Biochemist: How does the starting design, a 76-residue minibinder, sit on its target, a polyketide cyclase from Pseudomonadota?

Target: MSINNLETVKKYFKYCVDGKDAERVKEYFDKDVIIHRPDCDAPVHGVENFKKALLEHVINRYESIETTFSKEVVTDDVVVVHLKHVARGSNTWHGFDVHGKDVTWTALTYFRFNVEGKVEEEIVERNELFMAKQVGIIDYQ

Starting binder: MSGEISIEALMRRMAVLLEKLKDFPKEQAIEVLRLYYEAVASHLEYYEAMGIPEGIEELKAALEAIRDAIEELESS

Predicted complex (target, then binder):
């Protein structure tokens, strides 16, 4: 049960995010999924709205994205991953142009699964300081 | 600007997370809370470094709430 849920999370990032295939989110997420994002004032409701948000704000924003995992916490129906994204291409963050550089950040993502093995709730947090250090707007030792 | 933090939304996400973690085994809940502490601390440090004053006290309160939740679990 729980090991299958971790594999579902990894497939989501591999195929939907890194593979730039927003349509495939329907394979991993419940139709009525609720997604809490740091860039939204209110939760995203439903897999169709999530698909649109992923396409517009992630897949089409970057020319390439690669995701790696550093920490995984797995319970019966929950997966929490600590991950790192490496992105290339046209990318603006707080008005800074990072075009042509690798831009990385870390995120912590909580996934709760239903009995059918699909994600029914996701909570996302990002490490914005990590990106700021890399683009040189913060000098941190 | 795009990607700005909604402090109200952050506090709602934290409340949801804290409630969900009540069903975790204690050690796993502590592990998740420590990871969330670092994520929220990163938001605070970013705001401070950028000179963004809005939300600083709320971010500090969120860090205190996470720390308090960890301490409660460690003492139970």
């Amino acid at each position: 049960m729980s090991i299958n849920n971790l594999e579902t999370v990894k497939k989501y990032f591999k195929y939907c995010v890194d593979g730039k295939d927003a349509e495939r989110v329907k394979e991993y997420f419940d139709k009525d999924v609720i997604i809490h994002r740091p860039d939204c004032d209110a939760p995203v409701h439903g897999v169709e709205n999530f698909k649109k948000a992923l396409l517009e704000h992630v897949i089409n924003r970057y020319e390439s994205i690669e995701t790696t995992f550093s920490k995984e916490v797995v319970t019966d129906d929950v997966v929490v991953v600590h991950l790192k994204h490496v992105a290339r291409g046209s990318n603006t963050w707080h008005g800074f142009d990072v075009h042509g550089k690798d831009v990385t950040w870390t995120a912590l993502t909580y996934f709760r699964f239903n009995v059918e093995g699909k994600v029914e709730e996701e909570i996302v947090e990002r490490n914005e300081l990590f990106m700021a250090k890399q683009v040189g707007i913060i000098d941190y030792q | 600007m795009s990607g700005e933090i909604s402090i109200e939304a952050l506090m709602r996400r934290m409340a949801v997370l804290l409630e969900k973690l009540k069903d975790f085994p204690k050690e796993q809940a502590i592990e998740v809370l420590r990871l969330y502490y670092e994520a929220v601390a990163s938001h605070l440090e970013y705001y401070e470094a950028m000179g963004i004053p809005e939300g600083i006290e709320e971010l500090k309160a969120a860090l205190e709430a996470i720390r308090d939740a960890i301490e409660e679990l460690e003492s139970s």

Structural biologist: All structures and outcomes here are computed, not measured, with binding changes reflecting how a structure prediction model rates each variant's interface. Binder helix 1 lies against target H36 to D41, Y110 and I123. Helix 2 crosses the strands carrying target V73, V80 and L108, then reaches L129 and I138.

Biochemist: Taking the best design so far as the parent, what does the step with binder replacements A39H and P53E do?

Structural biologist: A39, in helix 2, only grazes target E125 and R126, and loop residue P53 has no lasting contact. The pair ranks better and becomes the parent. H39 rests against target L108, E125 and R126 and hydrogen bonds to E125. E53 stays off the target, so histidine filling a gap is the likelier cause, though it isn't isolated.

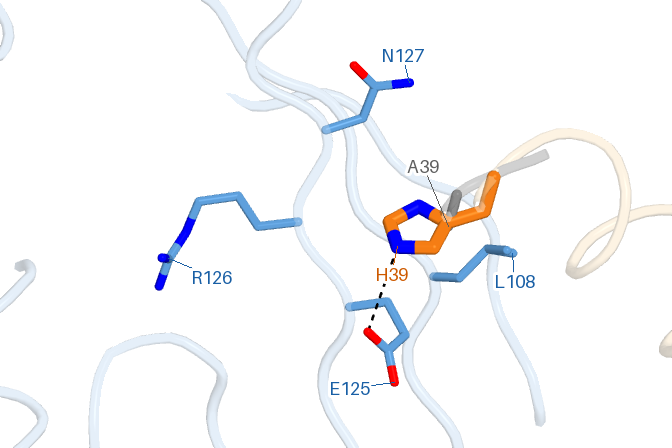
A39H, with the old side chain gray, the new one orange, and target L108, E125, R126 and N127 blue. Only one of the repeated predictions is pictured each time, with dashes for its possible hydrogen bonds; only those that persist from model to model count as bonds in the text.

Biochemist: What about H43A, a turn along helix 2?

Structural biologist: In this parent H43 just brushes target R126 and N127. The replacement is predicted to be tolerated, without gain, so the parent stays. Alanine makes no steady contact, suggesting the histidine contributes little.

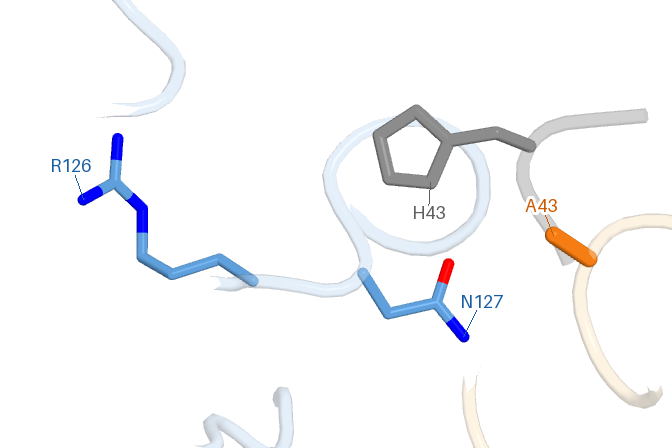
H43A beside target R126 and N127.

Biochemist: And R13K with M50L?

Structural biologist: R13, in helix 1, lies against target H36, R37, P38 and I123 and forms a salt bridge with E125. M50, in helix 2, meets target I137 and I138. This variant ranks far worse and is dropped. Lysine keeps the salt bridge but loses target P38, while leucine hardly reaches I138. Either loss of packing could be responsible.

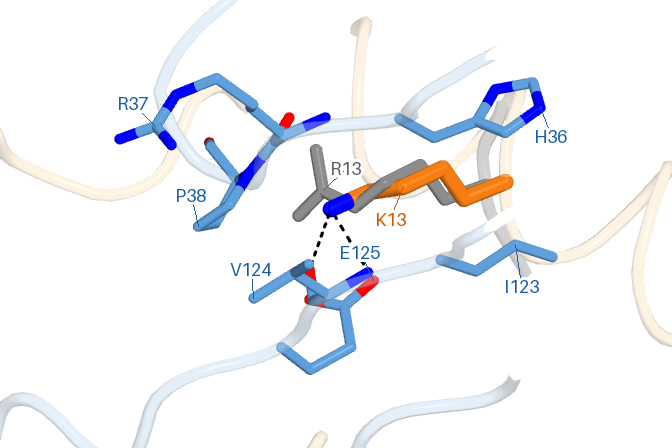
R13K among target H36, R37, P38, I123 and E125.

Biochemist: How do V16I, L17I and Y46F fare?

Structural biologist: In helix 1, V16 touches target I123 and L17 touches target Y110. Y46, in helix 2, meets target L129, A132 and I138. The combination is computed to be favorable and carries forward. Both isoleucines contact target I123, I17 retains target Y110, and F46 meets target L129, F130 and K133. A better hydrophobic fit is plausible, but no single replacement can take the credit.

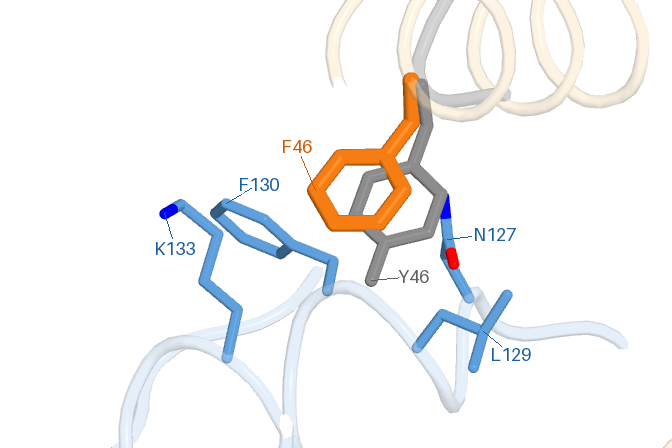
Y46F, with the old binder laid onto the new pose, near target N127, L129, F130 and K133.

Biochemist: What happens with G3S and H39E?

Structural biologist: G3, in the N-terminal loop, has no steady partner, while H39 lies against target E125 and R126. The variant ranks level with the parent, which stays. S3 grazes target P38, and E39 shifts to target L108. Histidine therefore seems replaceable in this background.

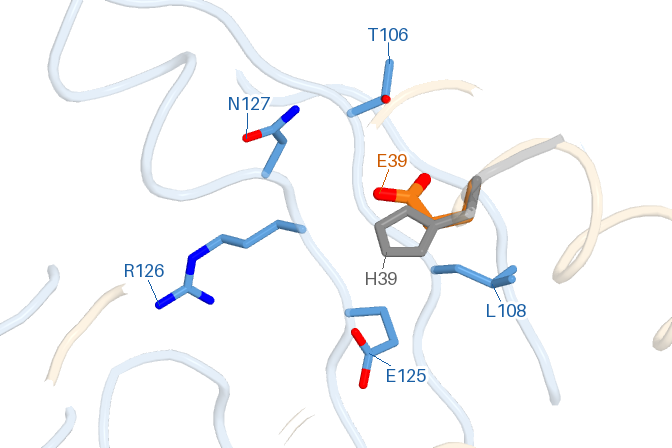
H39E near target L108, E125, R126 and N127.

Biochemist: And H43K?

Structural biologist: H43 now rests on target N127. The replacement is predicted to stabilize the complex and joins the parent. Lysine hydrogen bonds to the backbone of target R126 and forms a salt bridge with E128. Its reach and charge probably supply what histidine and alanine lack. The backbone of binder G3 also gains a hydrogen bond to target R126.

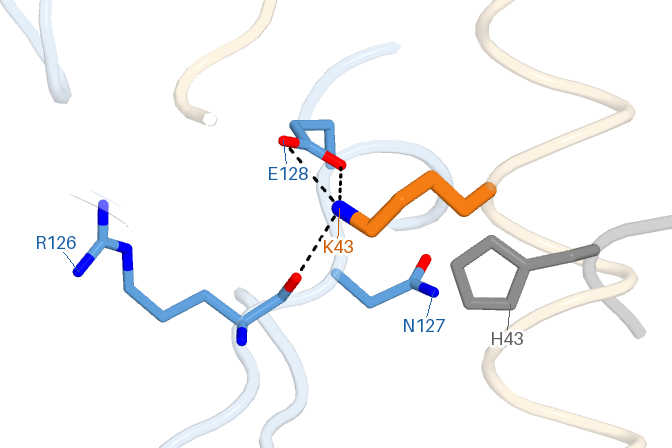
H43K with target R126, N127 and E128.

Biochemist: What of E4F, V32L and E45I together?

Structural biologist: Loop residue E4 sits near the like charges of target E125 and E128. In helix 2, V32 contacts target V73 and V80, while E45 touches target L129 and pairs with K133. This step scores below the parent and is discarded. F4 finds no stable partner, L32 keeps the same neighbors, and I45 loses the salt bridge. That loss, or lost contacts at binder G3 and I5, may outweigh any relief of repulsion.

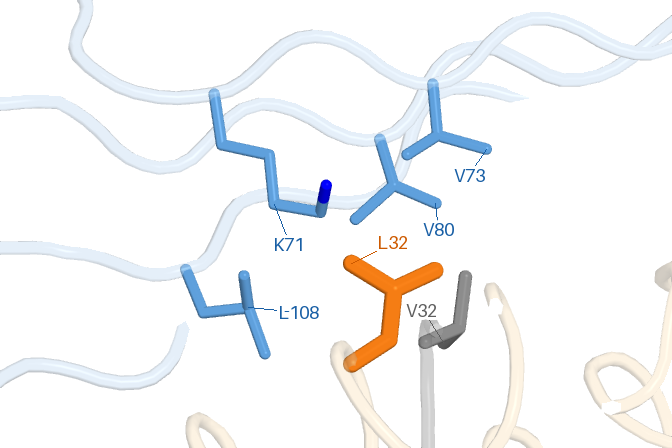
V32L among target K71, V73, V80 and L108.

Biochemist: How about I17N, Y36F and A49S?

Structural biologist: I17 contacts target Y110 and I123. In helix 2, Y36 meets target L108 and A49 meets target I138. The set is predicted to be severely damaging and isn't kept. N17 loses target Y110, S49 loses target I138, F36 touches target L108 and E125, and the pose shifts. Polar side chains probably suit those hydrophobic patches poorly, though the missing tyrosine hydroxyl could also matter.

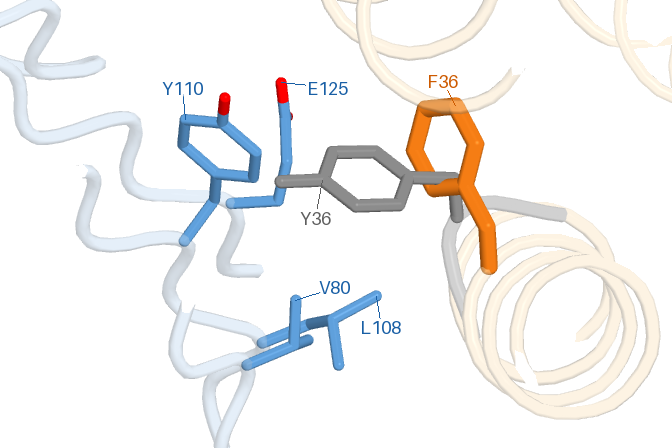
Y36F near target V80, L108, Y110 and E125.

Biochemist: What does Q28A do?

Structural biologist: Q28, early in helix 2, touches target V73 and T75 and hydrogen bonds to the backbone of V74. The ranking is essentially unchanged, and glutamine stays. Alanine only skims target V73 and T75, so the hydrogen bond appears dispensable, perhaps because water can substitute.

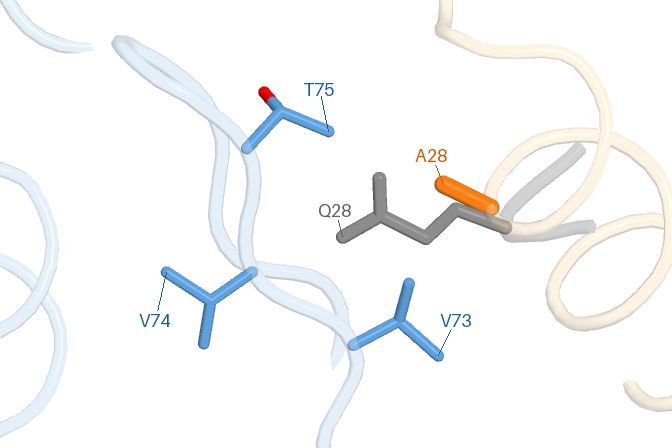
Q28A beside target V73, V74 and T75.

Biochemist: And A49K?

Structural biologist: A49 sits against target I138. Lysine is predicted to be tolerated but no better, so it isn't adopted. It still contacts I138, possibly through the hydrocarbon stretch that serine lacks.

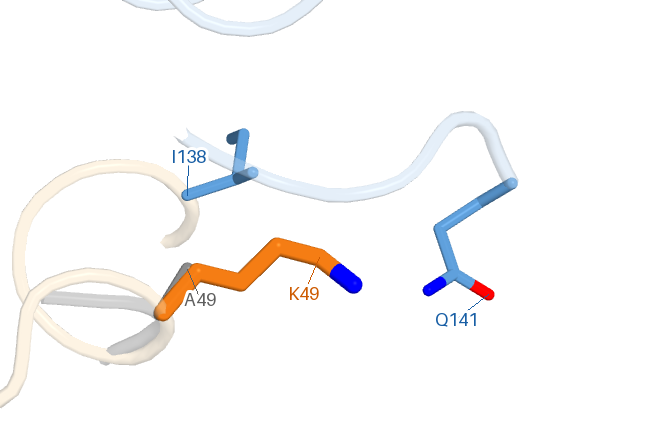
A49K with target I138 and Q141.

Biochemist: What comes of R13M?

Structural biologist: R13 spans target H36, R37, P38 and I123 and pairs with E125. Methionine is predicted to destabilize the complex greatly, so arginine stays. Much of the packing survives, but the salt bridge and its contact with target P38 go. A long hydrophobic chain apparently isn't enough.

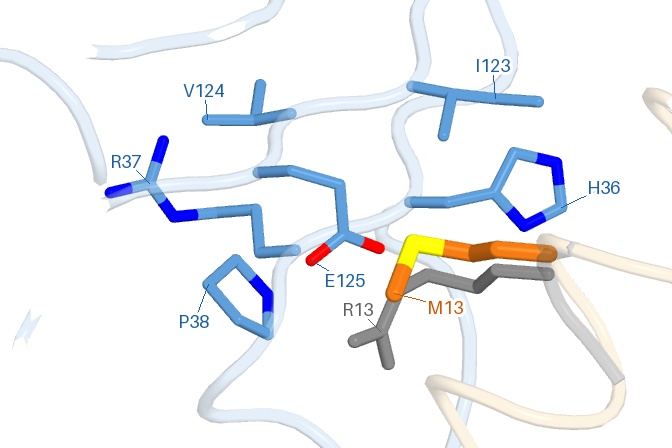
R13M among target H36, R37, P38, I123 and E125.

Biochemist: What about M50L alone?

Structural biologist: M50 lies on target I137 and I138. The variant ranks about even with the parent, which is retained. Here leucine keeps both contacts. This points to R13K as the main liability in the earlier pair, although the parent differs.

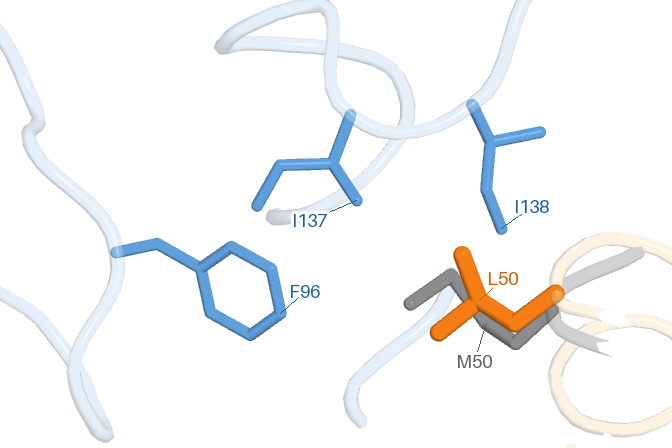
M50L near target F96, I137 and I138.

Biochemist: And V32I?

Structural biologist: V32 nestles against target V73 and V80. Isoleucine is computed to be neutral, and valine stays. The partners are the same, so this patch seems to accept an extra carbon without rewarding it.

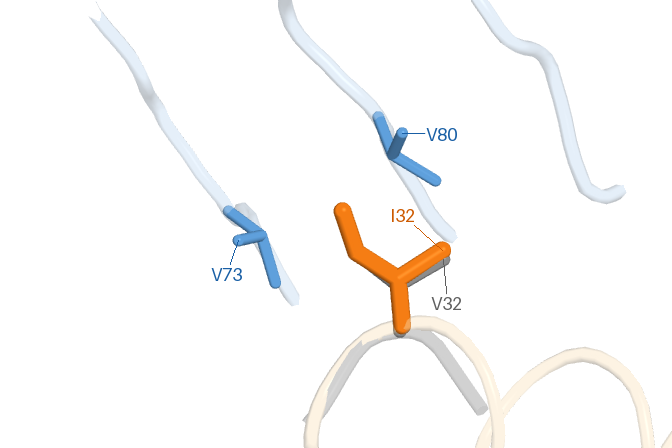
V32I against target V73 and V80.

Biochemist: How does the step with I5R, R13Y and S42N go?

Structural biologist: Loop residue I5 touches target D39, C40 and D41 and shares a backbone hydrogen bond with P38. R13 has its site between target H36 and E125, and S42, in helix 2, meets target L129. The variant scores far below the parent and is set aside. R5 pairs with target D41 and N42 keeps target L129, but Y13 loses target P38 and the E125 salt bridge. That echoes methionine, making position 13 the likeliest cause.

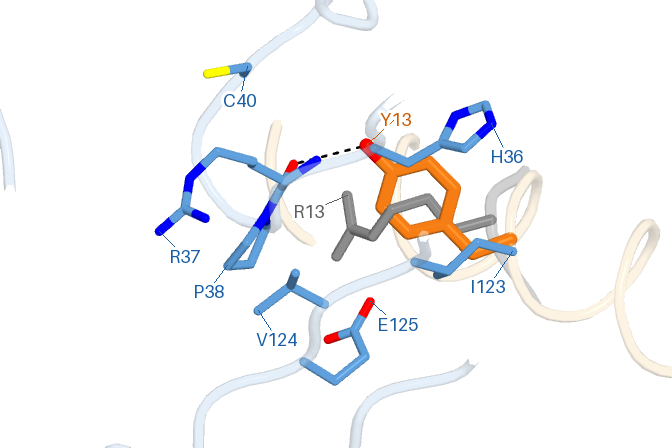
R13Y among target H36, R37, P38, C40, I123 and E125.

Biochemist: What about H39Q, K43I and F46I?

Structural biologist: H39 touches target E125 and hydrogen bonds to N127, K43 engages target R126 and E128, and F46 contacts target F96, E128, L129 and A132. The trio is computed to be unfavorable, so the parent stands. Q39 gains hydrogen bonds to target H82, T106 and the E125 backbone. However, I43 merely touches target N127, and I46 meets target L129 and F130. Losing the salt bridge and aromatic ring may cost more than those bonds return.

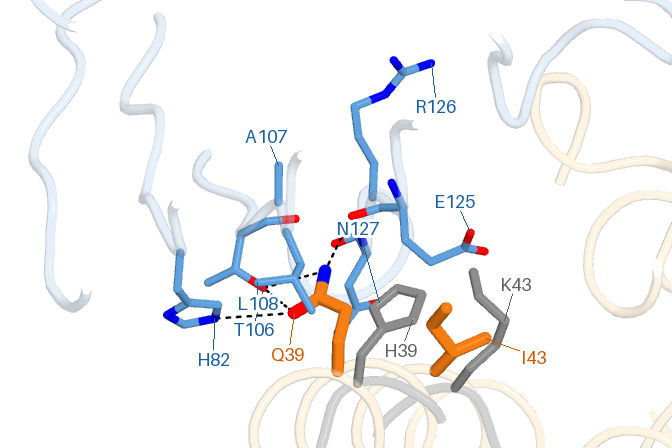
H39Q and K43I with target H82, T106, E125, R126 and N127.

Biochemist: And M1I, G3M and F46R?

Structural biologist: N-terminal M1 brushes target H94 and F96, the G3 backbone bonds to target R126, and F46 sits among target F96, E128, L129 and A132. This ranks worse and isn't carried forward. I1 settles on target F96 and M3 on target W93, H94 and A132, but R46 scarcely reaches target N127 and F130. Weaker packing at 46 is a plausible cause, though it isn't isolated.

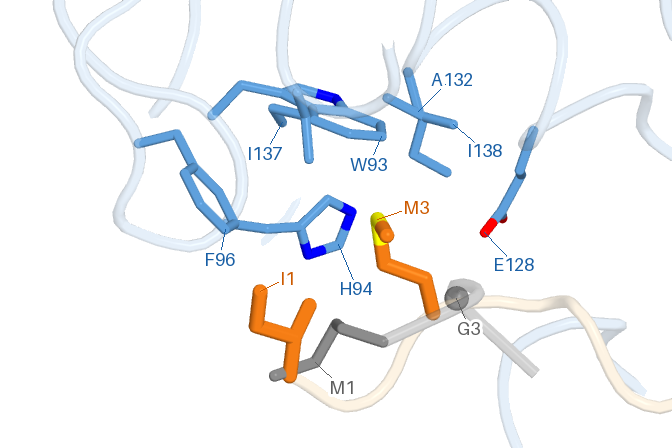
G3M and M1I near target W93, H94, F96 and A132.

Biochemist: What does K20H do?

Structural biologist: K20, in helix 1, pairs with target D77 and lies against V78, Y110 and R112. Histidine ranks about the same, leaving the parent in place. It keeps target Y110 and hydrogen bonds to E121, which may offset the lost salt bridge.

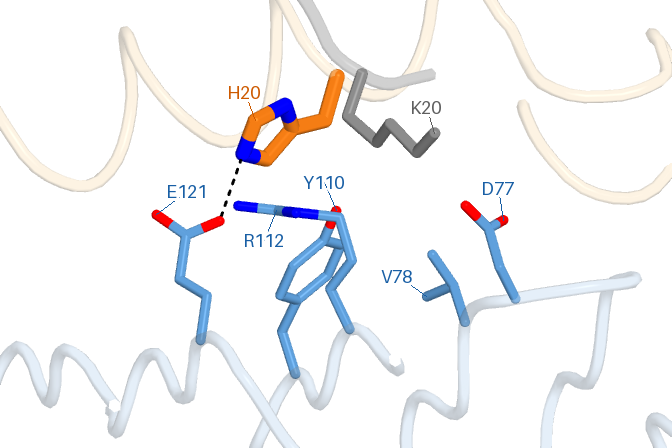
K20H among target D77, V78, Y110, R112 and E121.

Biochemist: And M1F with R13L?

Structural biologist: M1 lightly touches target H94 and F96, while R13 covers target H36 to P38 and I123 and pairs with E125. The pair is predicted to be strongly damaging and is dropped. F1 rests on target F96, but L13 loses target R37, P38 and the salt bridge. Given the other replacements at 13, losing arginine probably dominates.

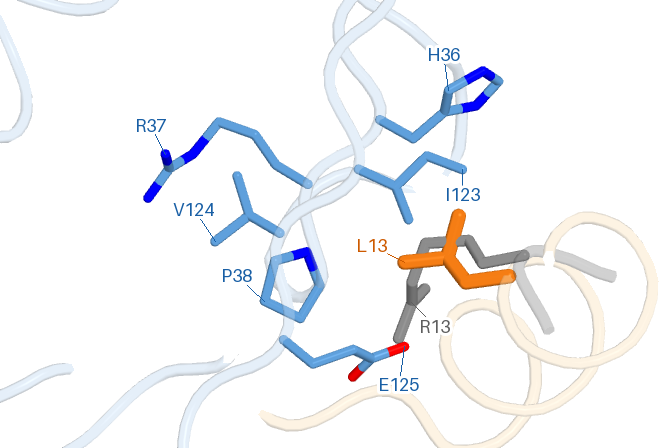
R13L among target H36, R37, P38, I123 and E125.

Biochemist: Which design is best overall?

Structural biologist: The one carrying V16I, L17I, A39H, H43K, Y46F and P53E. It ranks far better than the start, and its interface is predicted with confidence.

Final binder: MSGEISIEALMRRMAIILEKLKDFPKEQAIEVLRLYYEHVASKLEFYEAMGIEEGIEELKAALEAIRDAIEELESS

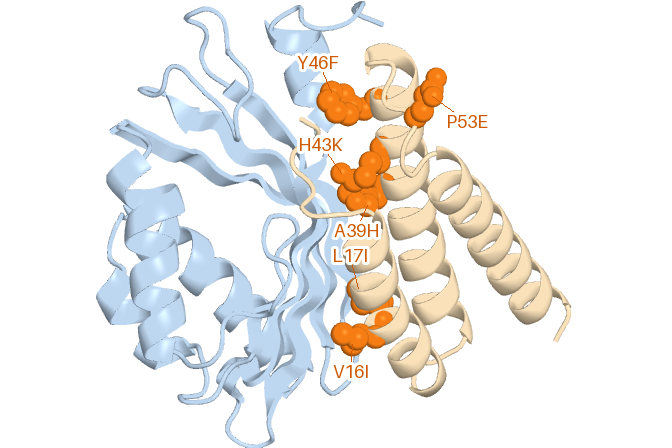
The final complex, with the target pale blue, the binder pale orange, and side chains that differ from the start as orange spheres.

Biochemist: So what does this target want from a binder?

Structural biologist: The predictions most clearly favor arginine at binder position 13, lying along target H36 to P38 while pairing with E125. Every variant without it ranks far worse, even the one with lysine. They also favor lysine at 43, reaching target R126 and E128, the only gain traced to a single replacement.

Evidence from combined steps favors hydrophobic side chains at 16 and 17 against target I123 and Y110, phenylalanine at 46 beside target L129, and histidine at 39 near target E125 and N127, though glutamate is tolerated there in an earlier parent. Valine or isoleucine suits 32, over target V73 and V80, and methionine or leucine suits 50, on target I137 and I138. Binder positions 20, 28 and 49 allow some latitude.

The predictions argue against removing R13 and, less certainly, against small polar residues at 17 and 49 or giving up the ring at 46. In these variants, new contacts elsewhere don't make up for such losses.